# Fitting a minibinder to a Variovorax DUF3658 protein

The starting design is a 64-residue, three-helix minibinder with no settled position against its target, a DUF3658 domain-containing protein from Variovorax. Nothing here is measured: all structures and outcomes are computed predictions.

Target sequence: MPRRCKVFGRIWPEADVHPGHASWGFRTMTDNDTFDTELSPAEREQVARLPESDLALIDAALLSQVTGQWRKVARVVGMAMLSMPDHTEDVPDAFFARRVALLVESGRLESQGDLRRMRFSEVRWRSA

Starting binder: QIDKEFKKEFEKEAKKEVDKLLDLLEKGSPSAAKPLLKVLEYFSKKSPGYAKRFAVIVRLFSPQ

The predicted pose of the binder on its target:
């Protein structure tokens, strides 16, 4: 029997829940370095090959995280990525942020703040 | 077979907990930050694909 540990007020087999000594890999950025929507050349090639069905899955996952209340784009993107199937695990977060901007441009969402900065922008359903 | 079922159930419950903790933070309950980071750290260890997904949510707590 694997060891047990307590997470979320429940007991789980330890092999599946042990956090280890993972370091928190933070990337600190200034306003002049990059935007959250920037894609590297390799990432641009990757997303250019995405089939329409994967684009639809990304958009649906993003829309599933939007509410009638203002919500940070970083939260919408992060939770959408957590819900995506494994075959899309390499799709960069910057691409998800670009899809949010497209959903705003198309009239599906309202936005406030700078959509190029996920922590400094919010979205919600467009009224009516 | 059983391990896959436990993993799937754990991931489902963990996603619900992340969503709940984010709601608490948005309502002004800063005490939810530590539990959230622990849950996200755990996810980063379980799957190679979660490292990217985890990094986006961790940016919410960047000192910048």
């Amino acid at each position: 029997m694997p060891r047990r540990c307590k997470v979320f007020g429940r007991i789980w087999p330890e092999a599946d829940v042990h956090p280890g000594h993972a370091s928190w890999g933070f990337r600190t950025m200034t306003d002049n370095d990059t935007f959250d929507t920037e894609l590297s050349p390799a990432e641009r090639e990757q997303v250019a090959r995405l089939p329409e069905s994967d684009l639809a899955l990304i958009d649906a996952a993003l829309l599933s995280q939007v509410t009638g209340q203002w919500r940070k784009v970083a939260r919408v993107v992060g939770m959408a990525m957590l819900s995506m199937p494994d075959h899309t695990e390499d799709v960069p977060d910057a691409f998800f942020a670009r899809r949010v901007a497209l959903l705003v441009e198309s009239g599906r969402l309202e936005s406030q703040g700078d959509l190029r900065r996920m922590r400094f922008s919010e979205v919600r359903w467009r009224s009516a | 077979q059983i391990d896959k079922e436990f993993k799937k159930e754990f991931e489902k419950e963990a996603k619900k907990e992340v969503d709940k903790l984010l709601d608490l933070l948005e309502k002004g309950s800063p005490s939810a930050a530590k539990p959230l980071l622990k849950v996200l750290e755990y996810f980063s260890k379980k799957s190679p694909g979660y490292a990217k997904r985890f990094a986006v949510i961790v940016r919410l707590f960047s000192p910048q």

Each candidate carries edits to the incumbent, the best design so far, and is compared with it. Edited residues always belong to the binder, and target residues are labelled as such.

## The binder's three helices

Q: Ile57 and Leu60, in helix 3, have no dependable contacts. After Ile57Leu and Leu60His, does predicted binding go down?

A: No, it stays level, and the incumbent stands. Leu57 meets target Gly78 and His60 meets target Ala74 and Arg119, but these contacts bring no evident gain.

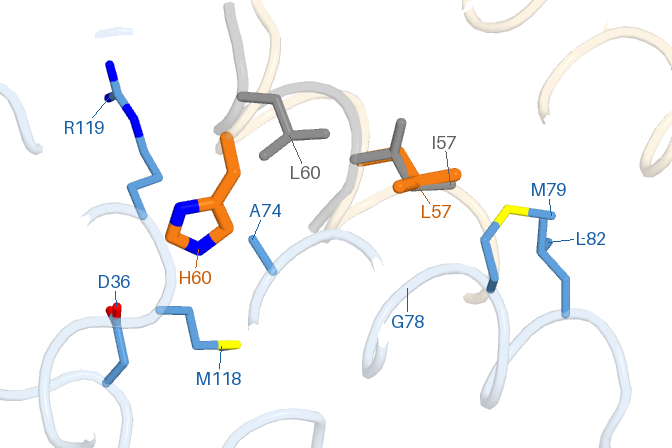
Leu60His and Ile57Leu near target Ala74, Gly78 and Arg119, with old side chains gray, new ones orange and target residues blue. Only one of the repeated predictions is pictured each time, with dashes for its possible hydrogen bonds; a bond that most other predictions lack is treated as absent in the text.

Q: Phe10 and Glu26, in helix 1, have no known partners. How would you characterise the effect of Phe10Glu and Glu26Pro?

A: Probably unfavourable for predicted binding. The candidate finds no settled position. Proline can disrupt a helix, though either edit could be responsible.

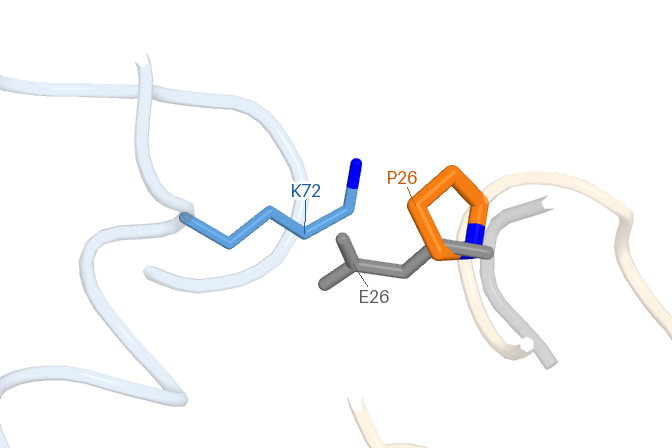
Glu26Pro with target Lys72.

Q: Ala14 in helix 1 and Lys46 in helix 2 also lack defined contacts. Are Ala14Lys and Lys46Asp likely to reinforce the interaction?

A: No, they are predicted to undermine it. Placement remains uncertain, so contacts cannot explain why.

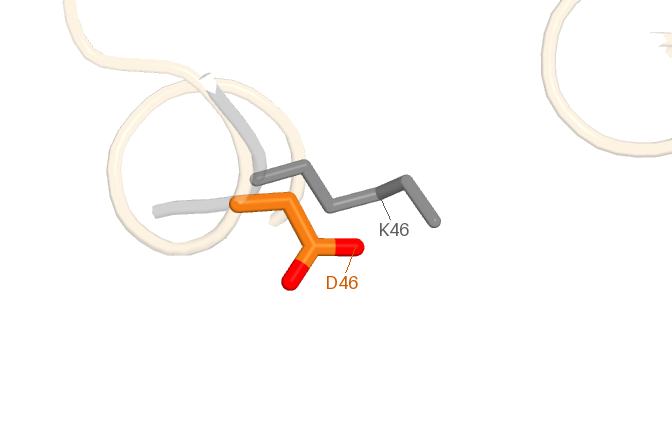
Lys46Asp, with no target residue close enough to draw.

Q: Do Phe10Met and Glu26Asp, at those partnerless helix 1 positions, make the binder stick better in the model?

A: No, predicted binding stays roughly where it was. Asp26 forms a salt bridge with target Arg75, while Met10 makes no lasting contact. The starting design remains the incumbent.

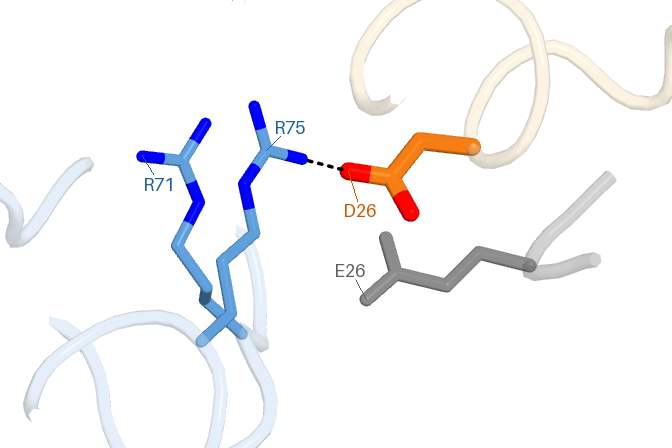
Glu26Asp with target Arg71 and Arg75.

Q: Neither Val18 in helix 1 nor Ile57 has a reliable partner. Would a candidate with Val18Leu and Ile57Trp be expected to bind more weakly or more strongly?

A: Probably neither; the predictions are roughly equal. The extra hydrophobic bulk does not settle the binder onto the target.

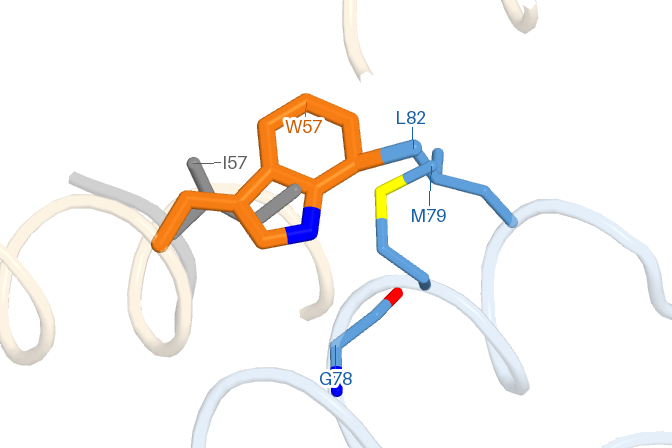
Ile57Trp with target Gly78, Met79 and Leu82.

Q: Lys52, early in helix 3, has no defined contact. After Lys52Pro, does predicted binding fall?

A: No, it holds level. With the binder still unplaced, this says little about what the position needs.

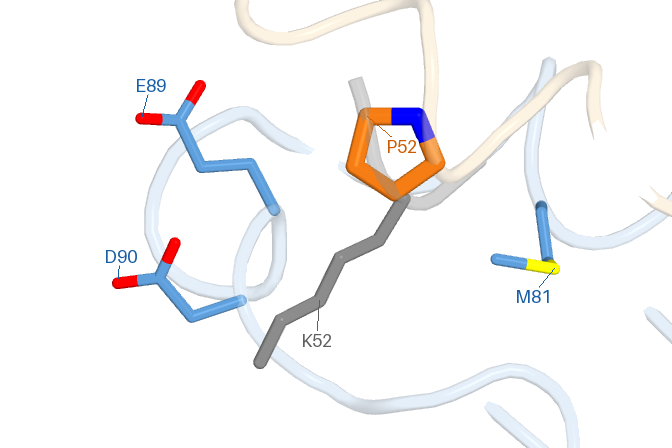
Lys52Pro with target Met81, Glu89 and Asp90.

Q: Lys15 in helix 1 and Arg53 in helix 3 have no established partners. What is the effect of Lys15Ser with Arg53Trp?

A: Unfavourable: predicted binding suffers. No clear placement emerges to explain the loss, and the incumbent stays.

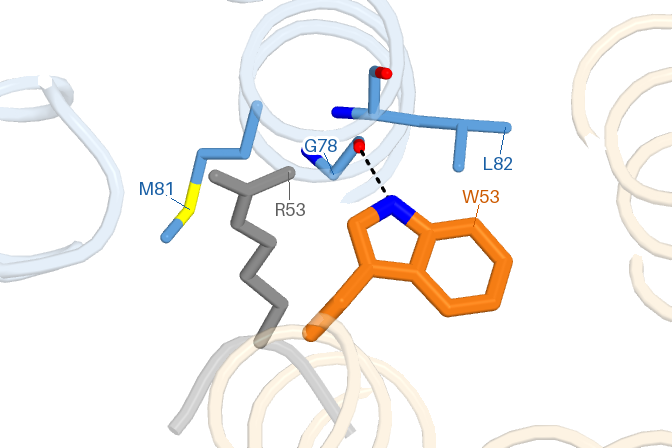
Arg53Trp with target Gly78, Met81 and Leu82.

Q: Is Arg53Ala, alone at that same partnerless position, likely to reinforce the interaction?

A: Yes, the predicted gain is large, and this candidate becomes the incumbent. The binder now docks convincingly, with Ala53 against target Met81 and Leu82. A tiny side chain probably lets helix 3 lie close to this hydrophobic surface, where a long, charged arginine or a bulky tryptophan would hold it away.

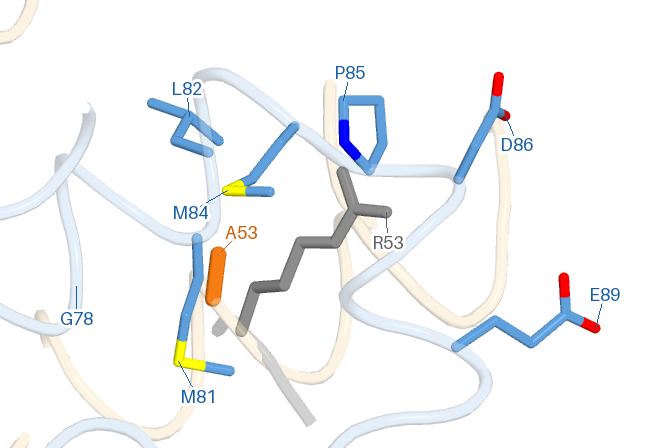
Arg53Ala with target Gly78, Met81 and Leu82.

## The face along target Ala74 to Glu89

Q: Val18 rests on target Met79. Lys52 touches target Thr88 and hydrogen-bonds to the backbone of target Thr88 and Glu89. Do Val18Gln and Lys52Arg improve the modelled grip?

A: No, predicted binding is far worse. The docked arrangement is lost. Putting polar glutamine against methionine is a plausible cause, but the arginine may contribute too.

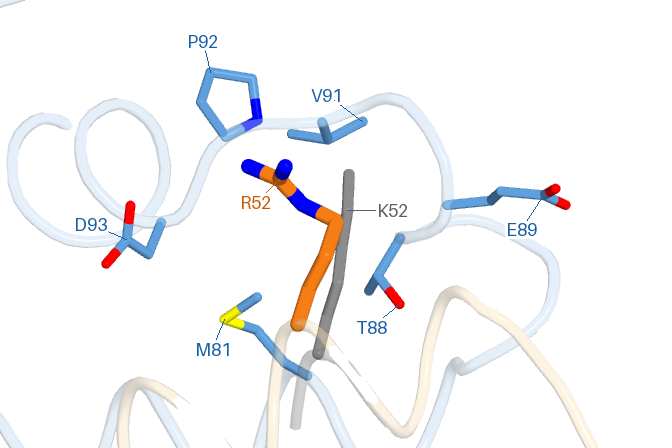
Lys52Arg with target Met81, Thr88 and Glu89.

Q: Leu22, in helix 1, lies against target Arg75 and Met79. Would the Leu22Pro candidate be expected to bind more weakly or more strongly?

A: Much more weakly, the model suggests. The binder sits differently, and Pro22 retains contact with target Met79 but not Arg75. Proline lacks a backbone NH and probably distorts the helix.

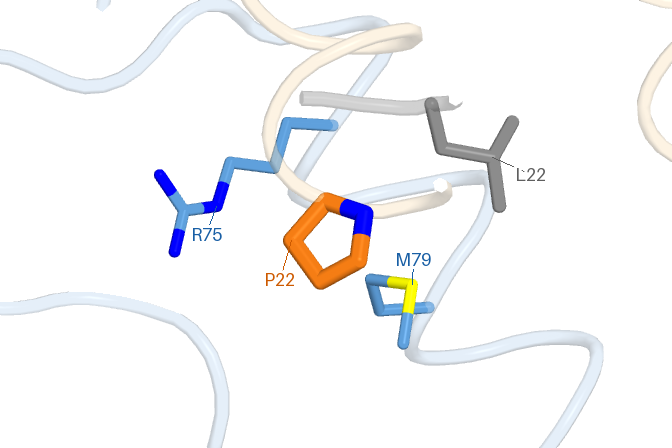
Leu22Pro with target Arg75 and Met79.

Q: Val56, in helix 3, nestles among target Ala74, Val77, Gly78, Met81 and Asp93. After Val56Tyr, does predicted binding go down?

A: Yes, steeply. The binder no longer has a dependable position. A hollow that suits valine probably has no room for an aromatic ring.

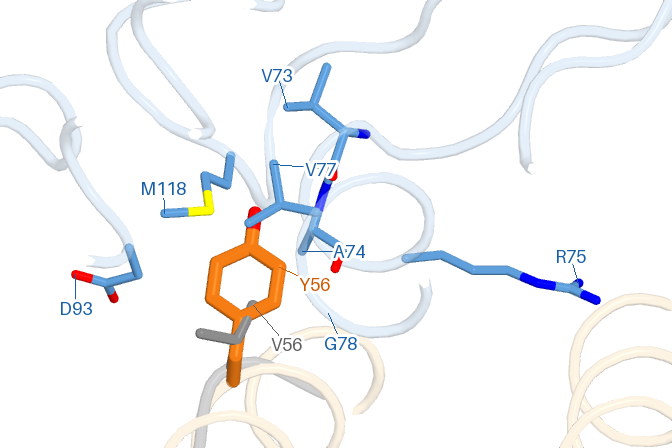
Val56Tyr with target Ala74, Val77, Gly78 and Asp93.

Q: Leu22 still leans on target Arg75 and Met79. How would you characterise Leu22Gln?

A: Highly unfavourable for predicted binding. Gln22 touches target Met79 and its backbone hydrogen-bonds to target Arg75, but the binder shifts. Binder Asp19 loses its backbone hydrogen bond to that arginine, and binder Asp23 loses its salt bridge to it. Since glutamine is comfortable in helices, the position seems to need a nonpolar side chain as well as an intact helix.

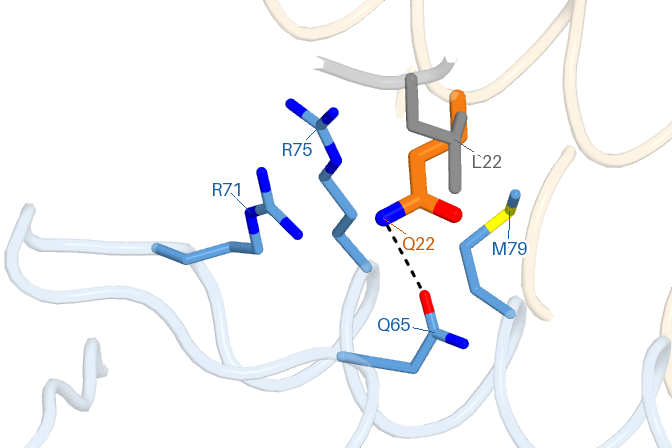
Leu22Gln with target Arg75 and Met79.

Q: Asp23, in helix 1, forms salt bridges with target Arg71 and Arg75, while Val56 fills its hollow beside target Gly78. Are Asp23Leu and Val56Ile likely to reinforce the interaction?

A: No, they are predicted to undermine it badly. Docking becomes uncertain. Losing the acid and crowding the hollow are both plausible causes, and this candidate cannot separate them. The incumbent still carries only Arg53Ala.

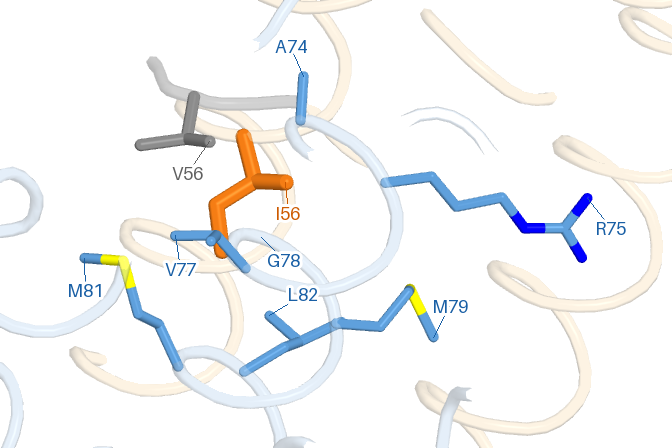
Val56Ile with target Ala74, Val77, Gly78 and Met81.

## Around target Leu82 and the edges of the site

Q: Lys15 touches target Leu82 and hydrogen-bonds to its backbone. Tyr50, in helix 3, rests on target Leu82 and Pro85. Do Lys15Ile and Tyr50Arg make the modelled binder stick better?

A: Yes, predicted binding improves, and both edits are carried forward. Ile15 contacts target Leu82 and Ser83. Arg50 lies along target Leu82, hydrogen-bonds to its backbone and forms a salt bridge with target Glu89.

As the binder shifts, its Ser47 gains a hydrogen bond to target Glu89, while its Pro48 loses contact there and its Lys52 gives up the bonds to the target backbone. Nonpolar cover for the leucine and a positive charge near the glutamate could both help.

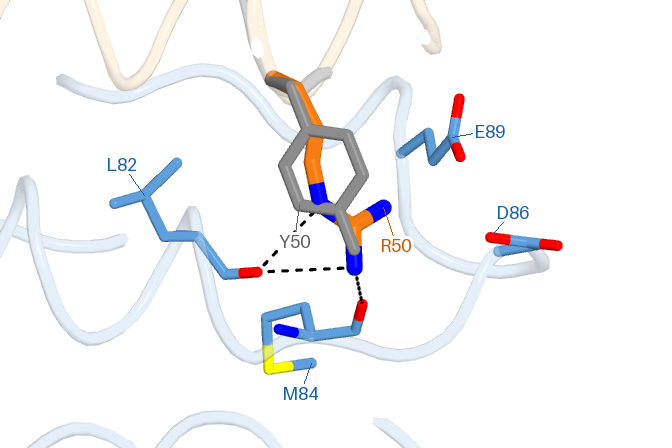
Tyr50Arg with target Leu82, Met84 and Glu89.

Q: Lys52 now only grazes target Met81, Glu89 and Asp90. Would the Lys52Phe candidate be expected to bind more weakly or more strongly?

A: More weakly, most likely. The binder shifts, and Phe52 merely brushes target Met81. Even a loosely placed lysine may complement this acidic loop in a way that phenylalanine cannot.

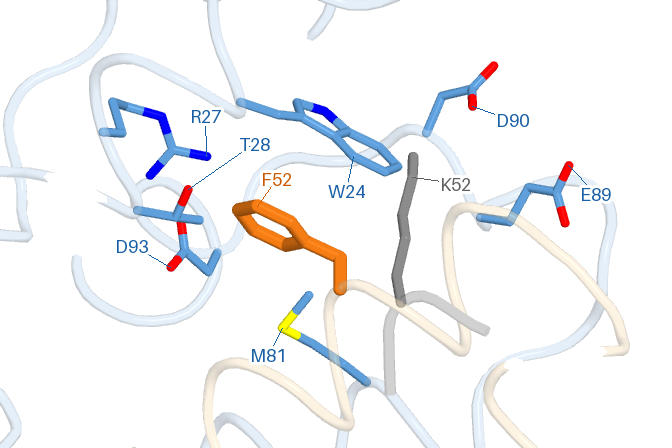
Lys52Phe with target Met81, Glu89 and Asp90.

Q: Leu22 contacts target Arg75 and Met79, and Ser62, in the loop after helix 3, skims target Arg119. After Leu22Val and Ser62Glu, does predicted binding go down?

A: No, it goes up, and this candidate is the new incumbent. Val22 keeps the contact with target Arg75, while Glu62 still only skims target Arg119. Binder Asp23 loses its salt bridge to target Arg71, and binder Leu60 parts from target Ala74.

These contacts do not explain the gain. Valine keeps position 22 nonpolar and glutamate may feel the nearby positive charge, but neither can be credited separately.

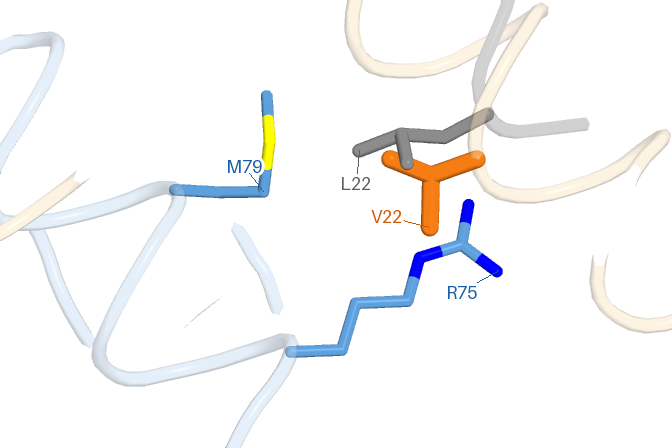
Leu22Val with target Arg75 and Met79.

## The end of helix 3

Q: Arg59 forms a salt bridge with target Asp36. What is the effect of Arg59Tyr?

A: Favourable: predicted binding improves, and the edit joins the incumbent. Tyr59 hydrogen-bonds to target Asp36 and lies against it and target Arg4, Met118 and Arg119. With a shift in position, binder Lys52 settles on target Met81 and binder Leu60 returns to target Ala74. Tyrosine probably wins by keeping a polar link while adding a broad ring and removing a positive charge from among the target's arginines.

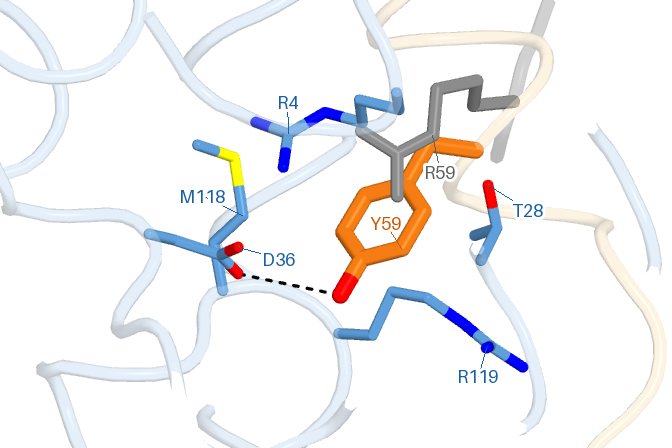
Arg59Tyr with target Arg4, Asp36, Met118 and Arg119.

Q: Glu11, in helix 1, makes no lasting contact, while Leu60 sits against target Lys72, Ala74 and Arg75. Are Glu11His and Leu60Asn likely to reinforce the interaction?

A: No, they are predicted to undermine it. His11 stays clear of the target. Asn60 keeps leucine's neighbours and hydrogen-bonds to target Lys72 through its own backbone, and to the backbone of target Arg75. The binder shifts and gains contacts through its Glu26, Arg50 and Ile57, but its Lys52 loses hold of target Met81 and Asp90. Either edit could account for the drop.

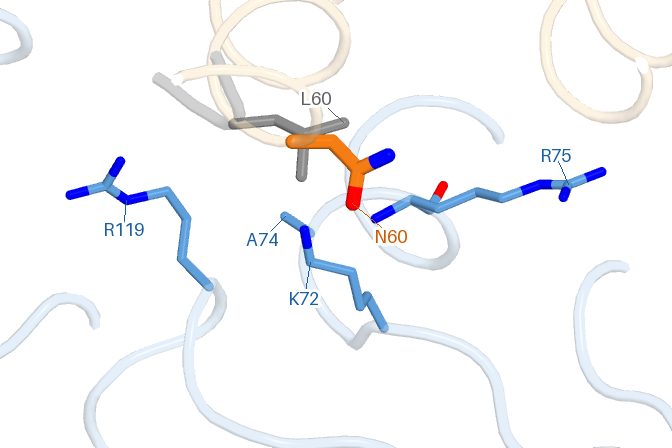
Leu60Asn with target Lys72, Ala74 and Arg75.

Q: With Leu60 against those same target residues, does Leu60Asn alone make the modelled binder stick better?

A: No, it makes predicted binding worse, so this edit needs no help from Glu11His to do harm. Asn60 forms the same hydrogen bonds. Binder Val56 and Ile57 gain contact with target Met81 and Met79 respectively, while binder Lys52 leaves target Met81. The new bonds probably fail to repay the cost of stripping water from asparagine and losing leucine's nonpolar surface.

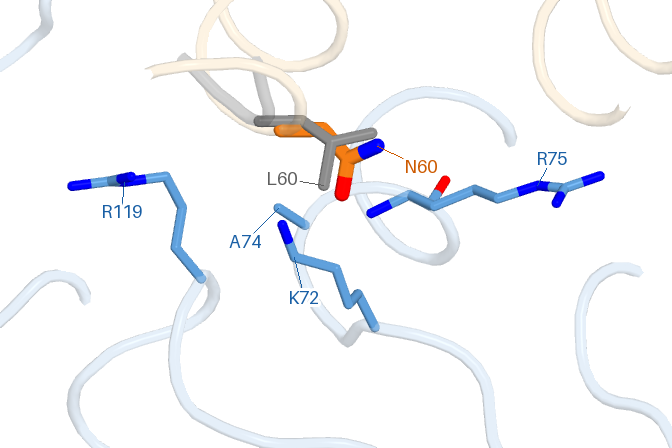
Leu60Asn beside target Lys72, Ala74, Arg75 and Arg119.

## What this target wants

The best design carries Lys15Ile, Leu22Val, Tyr50Arg, Arg53Ala, Arg59Tyr and Ser62Glu. It docks with confidence and is predicted to bind far better than the start.

Final binder: QIDKEFKKEFEKEAIKEVDKLVDLLEKGSPSAAKPLLKVLEYFSKKSPGRAKAFAVIVYLFEPQ

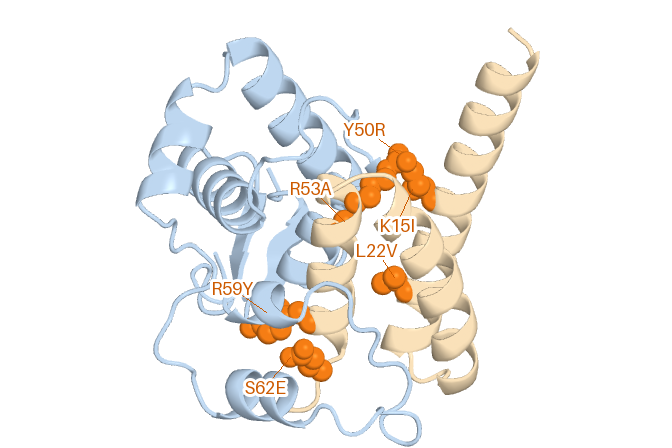
The final complex, with the target pale blue, the binder pale orange and side chains that differ from the start as orange spheres.

The predictions favour a close, nonpolar fit along the target helix from Ala74 to Leu82. On the binder, that means tiny Ala53, compact Val56 and Leu60 in helix 3, supported by Ile15, Val18 and Val22 in helix 1.

Around this core, they favour complementary polar groups. Binder Asp19, Asp23 and Glu26 all form salt bridges with target Arg75. Binder Arg50 and Lys52 hydrogen-bond to the backbone of target Leu82 and Asp90 respectively, and Tyr59 combines ring contacts with a hydrogen bond to target Asp36.

They disfavour bulk at binder positions 53 and 56, proline or glutamine at 22, phenylalanine at 52 and asparagine at 60. Here the predictions reward a snug hydrophobic fit more reliably than extra hydrogen bonds.